# A nanobody against a tetratricopeptide repeat protein

The surface this nanobody covers is mostly helical, with tyrosines and aliphatic side chains bordered by an acidic patch. It belongs to a tetratricopeptide repeat protein from Methanospirillum sp., possibly a single domain of it. All structures and outcomes here are model predictions, and experiments might find otherwise.

Target: MLPAGIATASPGLEGPVVDAVSFYNQAVDAAENGSYEEALVLVDKSLQIKPDFYLAQITKAGLLSRKGDYDEAEVLLKKAEQNHKDNPYILAAMASLYIET

Starting binder: EVQLVESGGGLVQTGDSLRLSCAASGSNLRLYPSAWFRQAPGKQRELVARVFPVFGTDYADFAKVRFTISRDTAKQTVYLQMSSLRPEDTAVYYCAVGEEEYDYWGQGTQVTVSS

Predicted structure:
């Protein structure tokens, strides 16, 4: 049985997109269990595959905010907003970040 | 298939509190934004509150002080705690889960606030 954590892409379908969603799902699960450092690693893997995955971008900003890295979270959300102008989820995340700072 | 069932609505008086619940099945609510919307007679449906996985919450201006959205992801349930209710809060309240368009909706629960 192959060990967990070895990701072999399935190139027959839109594998990179599927793999990005899988890493995002794992990141959310880890964060909800309180494993925020693991969640950050997983969300970065998702963004390595799909850099403009806005749900992963928002989640990473949230993880950074929980660590107190508010400047990095702001930079990330501003970049996401440039690629997804007027996206209500990105705008709401930016507003939440300003309240915390 | 995702099914959302709201409960907790009813007739209350001005100043009362209510807690709405939305039980979800057939979905992984952890992964997507969850929200409450409301629609009063003759008005457009409007956002009340939404919660993002991991990140936090977003509220309409009228709800920022008086309402709290939350989730219990283990029970796949979304809540809306409403306090200091006013007659203008009278509406059908809908739970929504989904991507940006909130493609999954419950049947709605009526909240009626009397003077």

Numbering is sequential along each chain and follows no antibody scheme. Mutations are always in the binder, and each variant is compared with the working design, the best so far.

## P53→L + F55→Y

In CDR2, P53 grazes target Y24, V28 and T59, while F55 lies against target I58, A61, G62, L77, A93 and S96. The variant is a poorer predicted binder and is dropped. It has no reliable pose, but a hydroxyl may suit this largely nonpolar patch badly, or the loop may miss proline's rigidity.

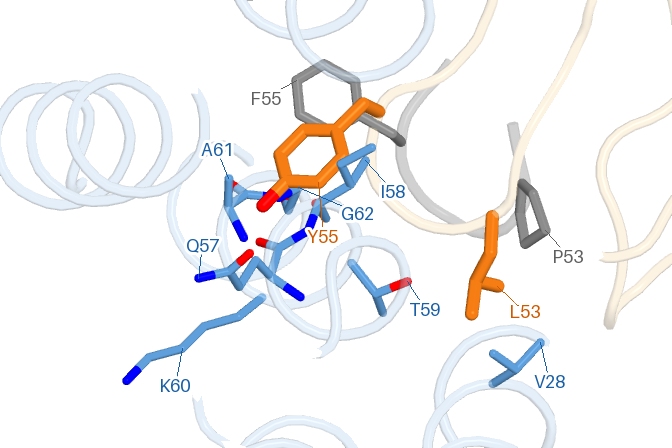
F55→Y and P53→L overlaid on the earlier pose near target V28, I58 and G62, with old side chains gray, new ones orange and target residues blue. In every panel, a dashed line is a polar contact in that particular model; some don't hold up in repeat predictions, and the text doesn't count them.

## L31→M + G98→T

L31 in CDR1 touches target N25 and V28, and its backbone hydrogen-bonds to target Y24. G98 in CDR3 hardly reaches target Y89. This pair gives a better predicted binder and becomes the working design. M31 keeps leucine's contacts, while T98 packs against target Y89 and hydrogen-bonds to it, which may explain the gain.

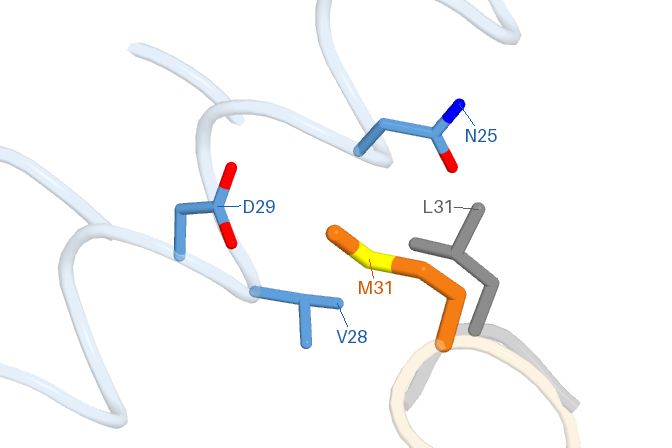
L31→M beside target N25, V28 and D29.

## F55→V + T98→Y

F55 spans the target patch from I58 to S96, and T98 bonds to target Y89. Predicted binding is about unchanged, so the working design stays. In a shifted pose, V55 touches only target I58, and Y98 meets Y89 without the hydrogen bond. Binder F52 picks up target A92 and A93, perhaps compensating.

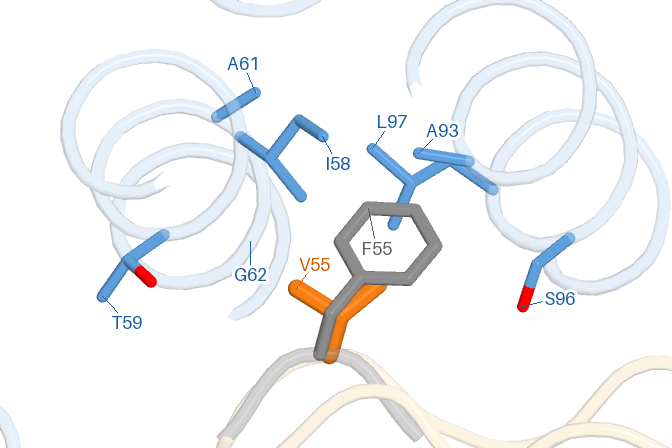
F55→V near target I58, G62 and S96.

## Y32→F + F55→G

Y32 in CDR1 rests on target Y24 and L55, and F55 covers target I58 and its neighbors. The result is a much poorer predicted binder, with no dependable pose, and is discarded. Removing an entire nonpolar side chain plausibly costs more than removing a hydroxyl, though the effects cannot be separated.

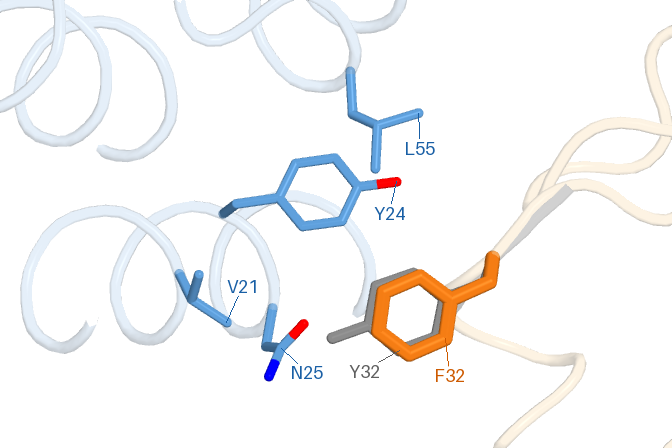
Y32→F overlaid on the earlier pose near target Y24, N25 and L55.

## F52→G + T98→R

F52 in CDR2 contacts target L55, I58 and Y89, the last shared with T98. Again the variant is a far poorer predicted binder and is set aside. Its placement is uncertain, but glycine probably leaves a hydrophobic gap, and arginine brings charge to a mostly nonpolar spot.

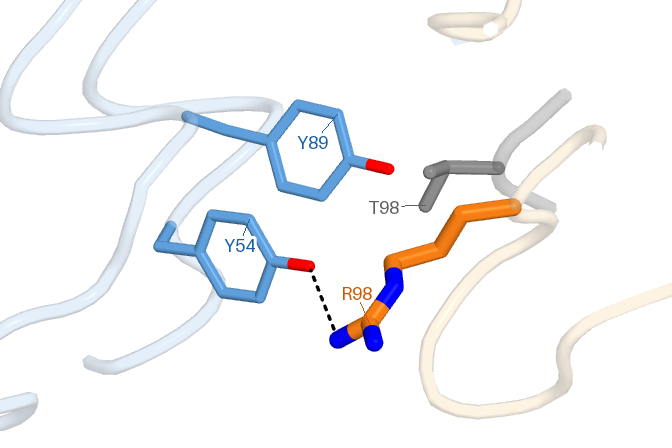
T98→R beside target Y54 and Y89.

## F55→I + G56→Y

F55 sits against target I58, A61, G62, A93 and S96, while its neighbor G56 makes no lasting contact. A much better predicted binder results, and both mutations are carried forward.

The pose shifts, placing I55 on target T59 and G62. Y56 covers target A92 and A93 and hydrogen-bonds to the backbone of Y89, while binder E101 gains target F53 and the backbone of Y54. Small alanines probably leave room for a ring to lie close to the helix, although the gain belongs to the pair.

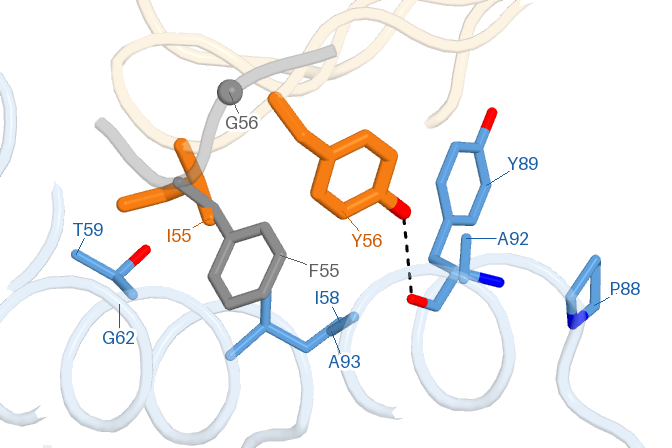
F55→I and G56→Y among target T59, G62, Y89, A92 and A93.

## V54→Y + T98→M

V54 in CDR2 touches target A31 and E32, and T98 hydrogen-bonds to target Y89. The variant is a much poorer predicted binder and is not kept. Yet Y54 adds hydrogen bonds with target E32 and Y36, and M98 reaches target Y54, L55, I58 and Y89. The pose moves and binder R30, Y32 and P33 each lose contact, suggesting that the added bulk unseats CDR1.

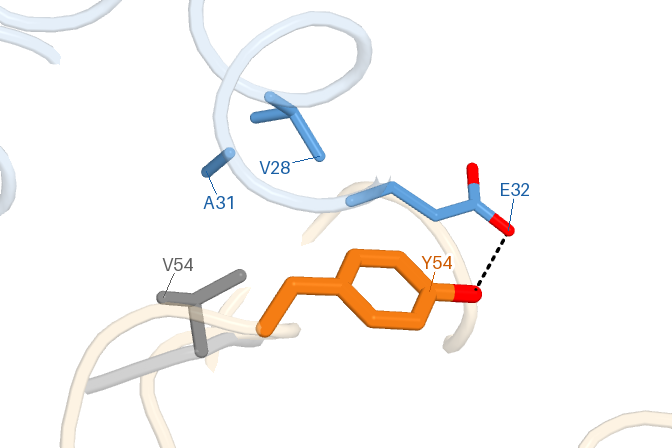
V54→Y near target V28, A31 and E32.

## R30→S + M31→L

R30 in CDR1 forms salt bridges with target D29 and E32, and M31 lies on target N25 and V28. These mutations make a far poorer predicted binder, lacking a credible pose, and are rejected. Leucine made the same contacts as methionine earlier, so the lost charge is the likelier cause.

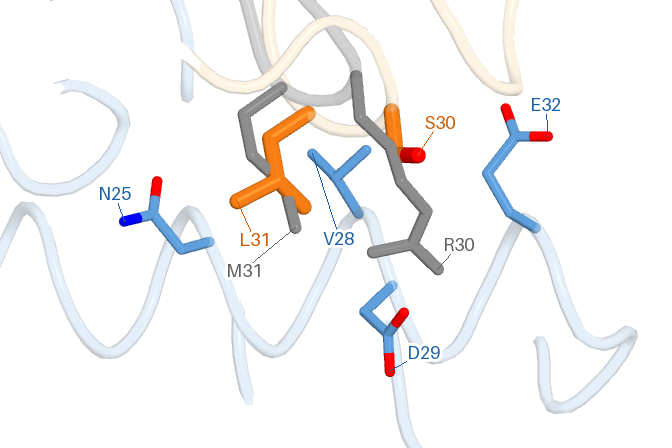
M31→L and R30→S facing target N25, V28, D29 and E32.

## T98→V + E100→D

In CDR3, T98 hydrogen-bonds to target Y89 and E100 touches target V21. This is a better predicted binder and the new working design. V98 packs against target L55 and Y89, while D100 only brushes V21. Valine has threonine's shape with a methyl in place of the hydroxyl, so nonpolar packing may matter more here than the hydrogen bond.

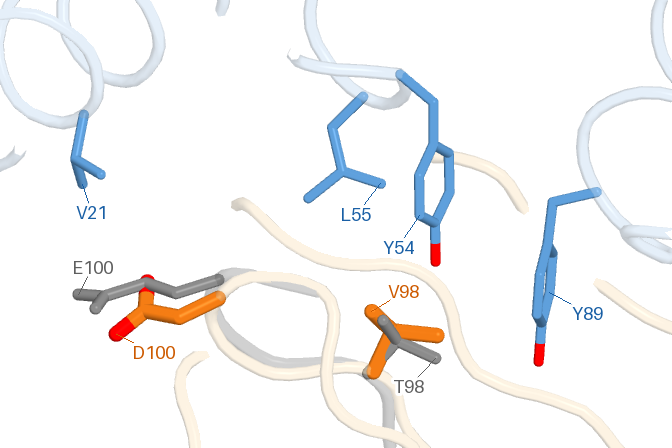
T98→V and E100→D near target V21, L55 and Y89.

## V54→I + Y56→K

V54 meets target A31 and E32, while Y56 covers target Y89, A92 and A93. The variant is a much poorer predicted binder and goes no further. No convincing pose emerges, but lysine presumably replaces the flat ring badly, and isoleucine may crowd its site.

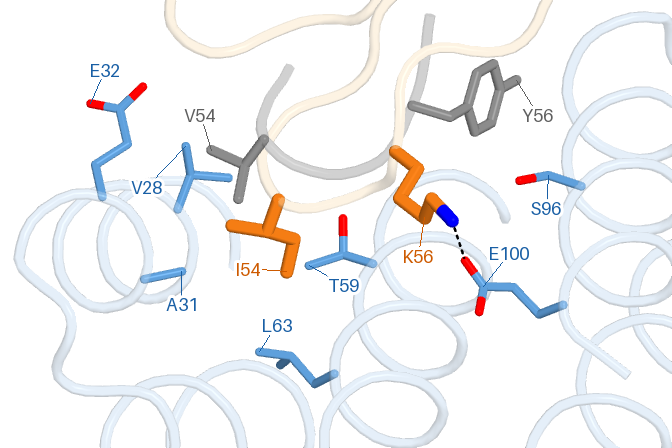
V54→I and Y56→K near target A31, E32 and S96.

## F52→R + D100→L

F52 rests on target L55 and I58, and D100 scarcely touches target V21. The pair yields a far poorer predicted binder and is abandoned. With no settled pose to inspect, one likely cause is arginine's charge against aliphatic side chains.

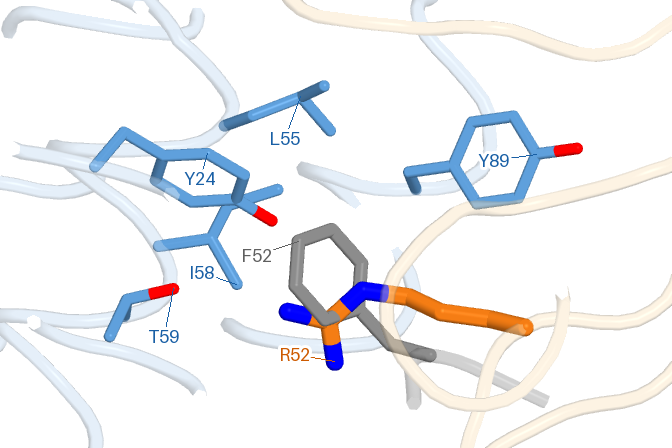
F52→R near target L55, I58 and Y89.

## Y32→S + I55→P

Y32 packs against target Y24 and L55 and hydrogen-bonds to N25, while I55 contacts target T59 and G62. This too is a much poorer predicted binder, left behind without a trustworthy pose. Serine cannot fill the ring's space, and proline may distort CDR2.

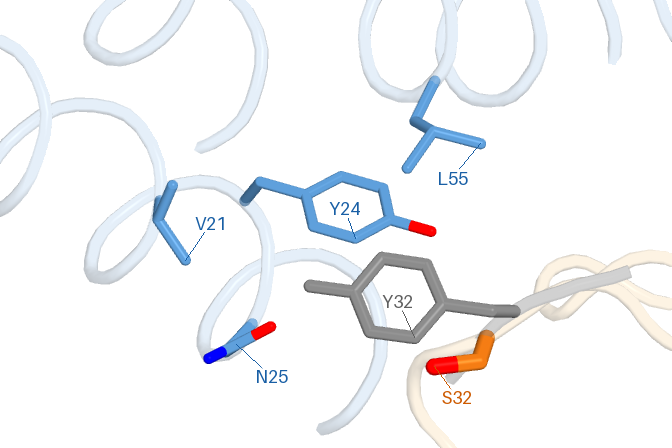
Y32→S near target Y24, N25 and L55.

## R30→G + Y32→W

R30 pairs with target D29 and E32, and Y32 engages target Y24, N25 and L55. The working design survives, as the variant is a far poorer predicted binder. G30 makes no stable contact, and W32 loses target L55 and the bond to N25. Binder R71 gains a salt bridge to target E32, apparently too little to compensate.

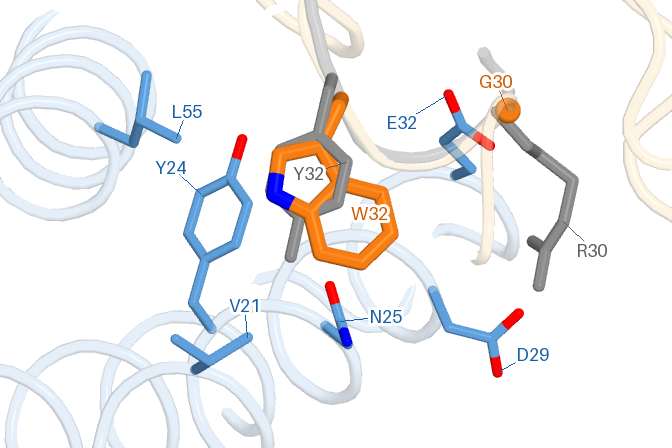
Y32→W and R30→G near target Y24, N25, D29 and E32.

## Y56→G + E101→D

Y56 lies over target Y89, A92 and A93. E101 in CDR3 forms a salt bridge with target K50, touches F53, Y54 and L55, and bonds to the Y54 backbone. A much poorer predicted binder results and is discarded. G56 loses hold of the target, and D101 retains only packing on target Y54, probably because aspartate is too short to reach the other partners.

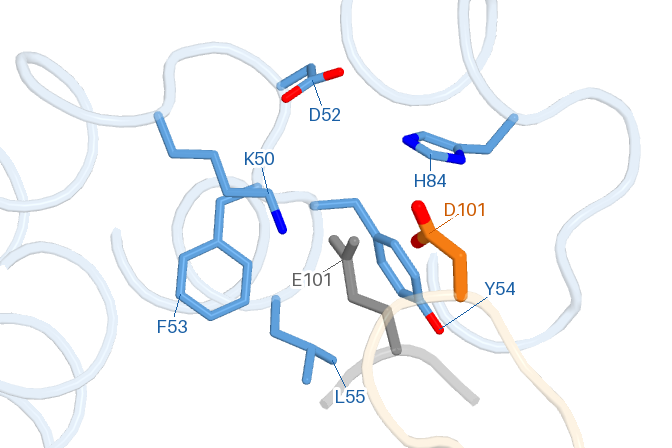
E101→D near target K50, F53 and Y54.

## F52→D + D58→N

In CDR2, F52 contacts target L55 and I58, and D58 touches target A92. The variant is a far poorer predicted binder and is dropped. Its pose is unresolved, but burying a carboxylate against nonpolar residues seems costlier than the modest change to asparagine.

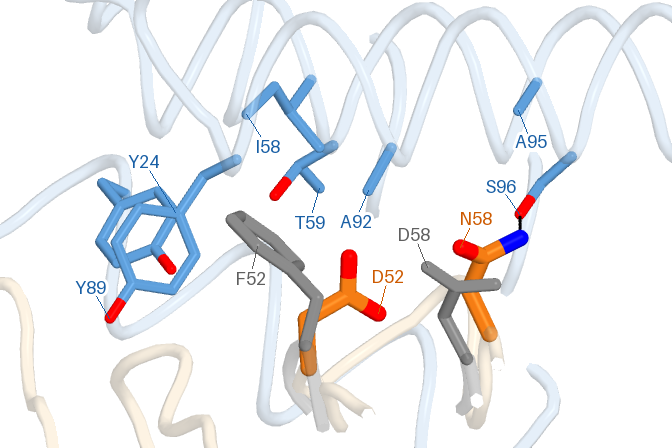
F52→D and D58→N near target I58, Y89 and A92.

## M31→T + A35→I

M31 lies on target N25 and V28, while A35 in CDR1 just reaches target Y89. Together these give a poorer predicted binder, which is not retained. T31 adds a hydrogen bond to target N25 and I35 packs on Y89. However, binder R30 loses its bridge to target E32 and binder Y32 its bond to N25, which may outweigh those additions.

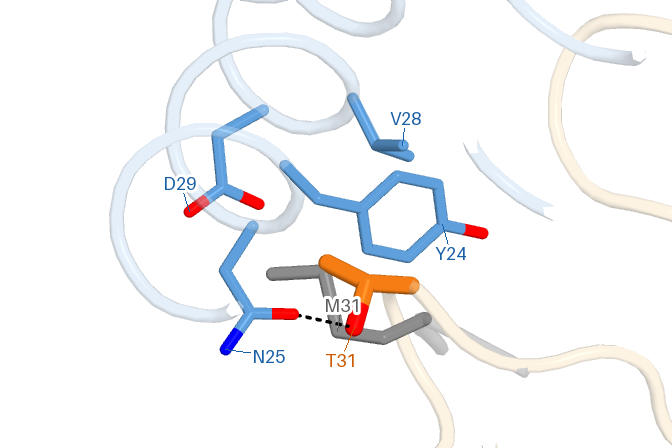
M31→T beside target Y24, N25 and V28.

## R50→L + D103→V

R50 in CDR2 packs against target Y89 and A92 and hydrogen-bonds to the P88 backbone. D103 in CDR3 grazes target Y54. The variant is a poorer predicted binder, so the working design stands. L50 keeps the packing and V103 reaches target Y89, but leucine cannot make the hydrogen bond, a possible reason for the decline.

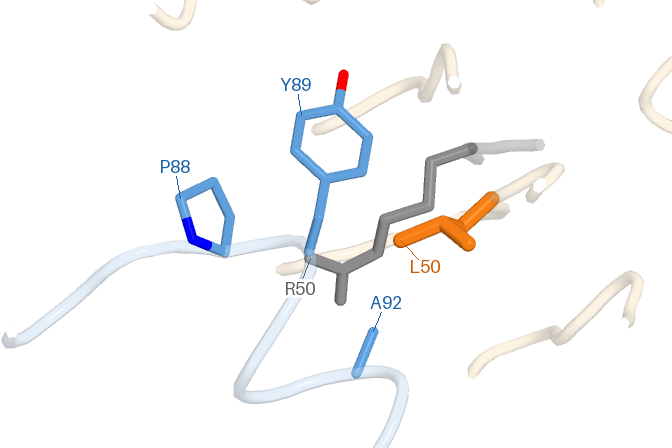
R50→L beside target P88, Y89 and A92.

## The resulting design

The best design carries L31→M + F55→I + G56→Y + G98→V + E100→D. It is a far better predicted binder than the start, with a confidently modelled interface.

Final binder: EVQLVESGGGLVQTGDSLRLSCAASGSNLRMYPSAWFRQAPGKQRELVARVFPVIYTDYADFAKVRFTISRDTAKQTVYLQMSSLRPEDTAVYYCAVVEDEYDYWGQGTQVTVSS

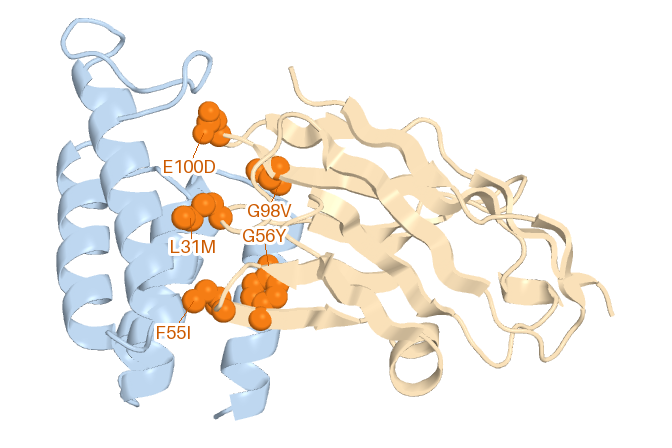
The final complex, with the target pale blue, the binder pale orange and side chains that differ from the start as orange spheres.

## What this target wants

Every variant changes a pair of residues, so preferences at single positions are inferences. The predictions favor a hydrophobic center, with binder F52 on target L55 and I58, and a compact valine at 98 against target L55 and Y89. They also favor isoleucine at 55 together with tyrosine at 56, whose ring covers target A92 and A93. In CDR1, M31 and Y32 suit the helix bearing target Y24, N25 and V28.

Around this center, the predictions favor long charged side chains: binder R30 for target D29 and E32, binder E101 for target K50, and binder R50 for the target P88 backbone.

They argue against charge or glycine at binder position 52, glycine or proline at 55, extra bulk at 54, replacing Y32 or Y56, and shortening R30 or E101. New contacts appear to help little when they displace those that already seat CDR1.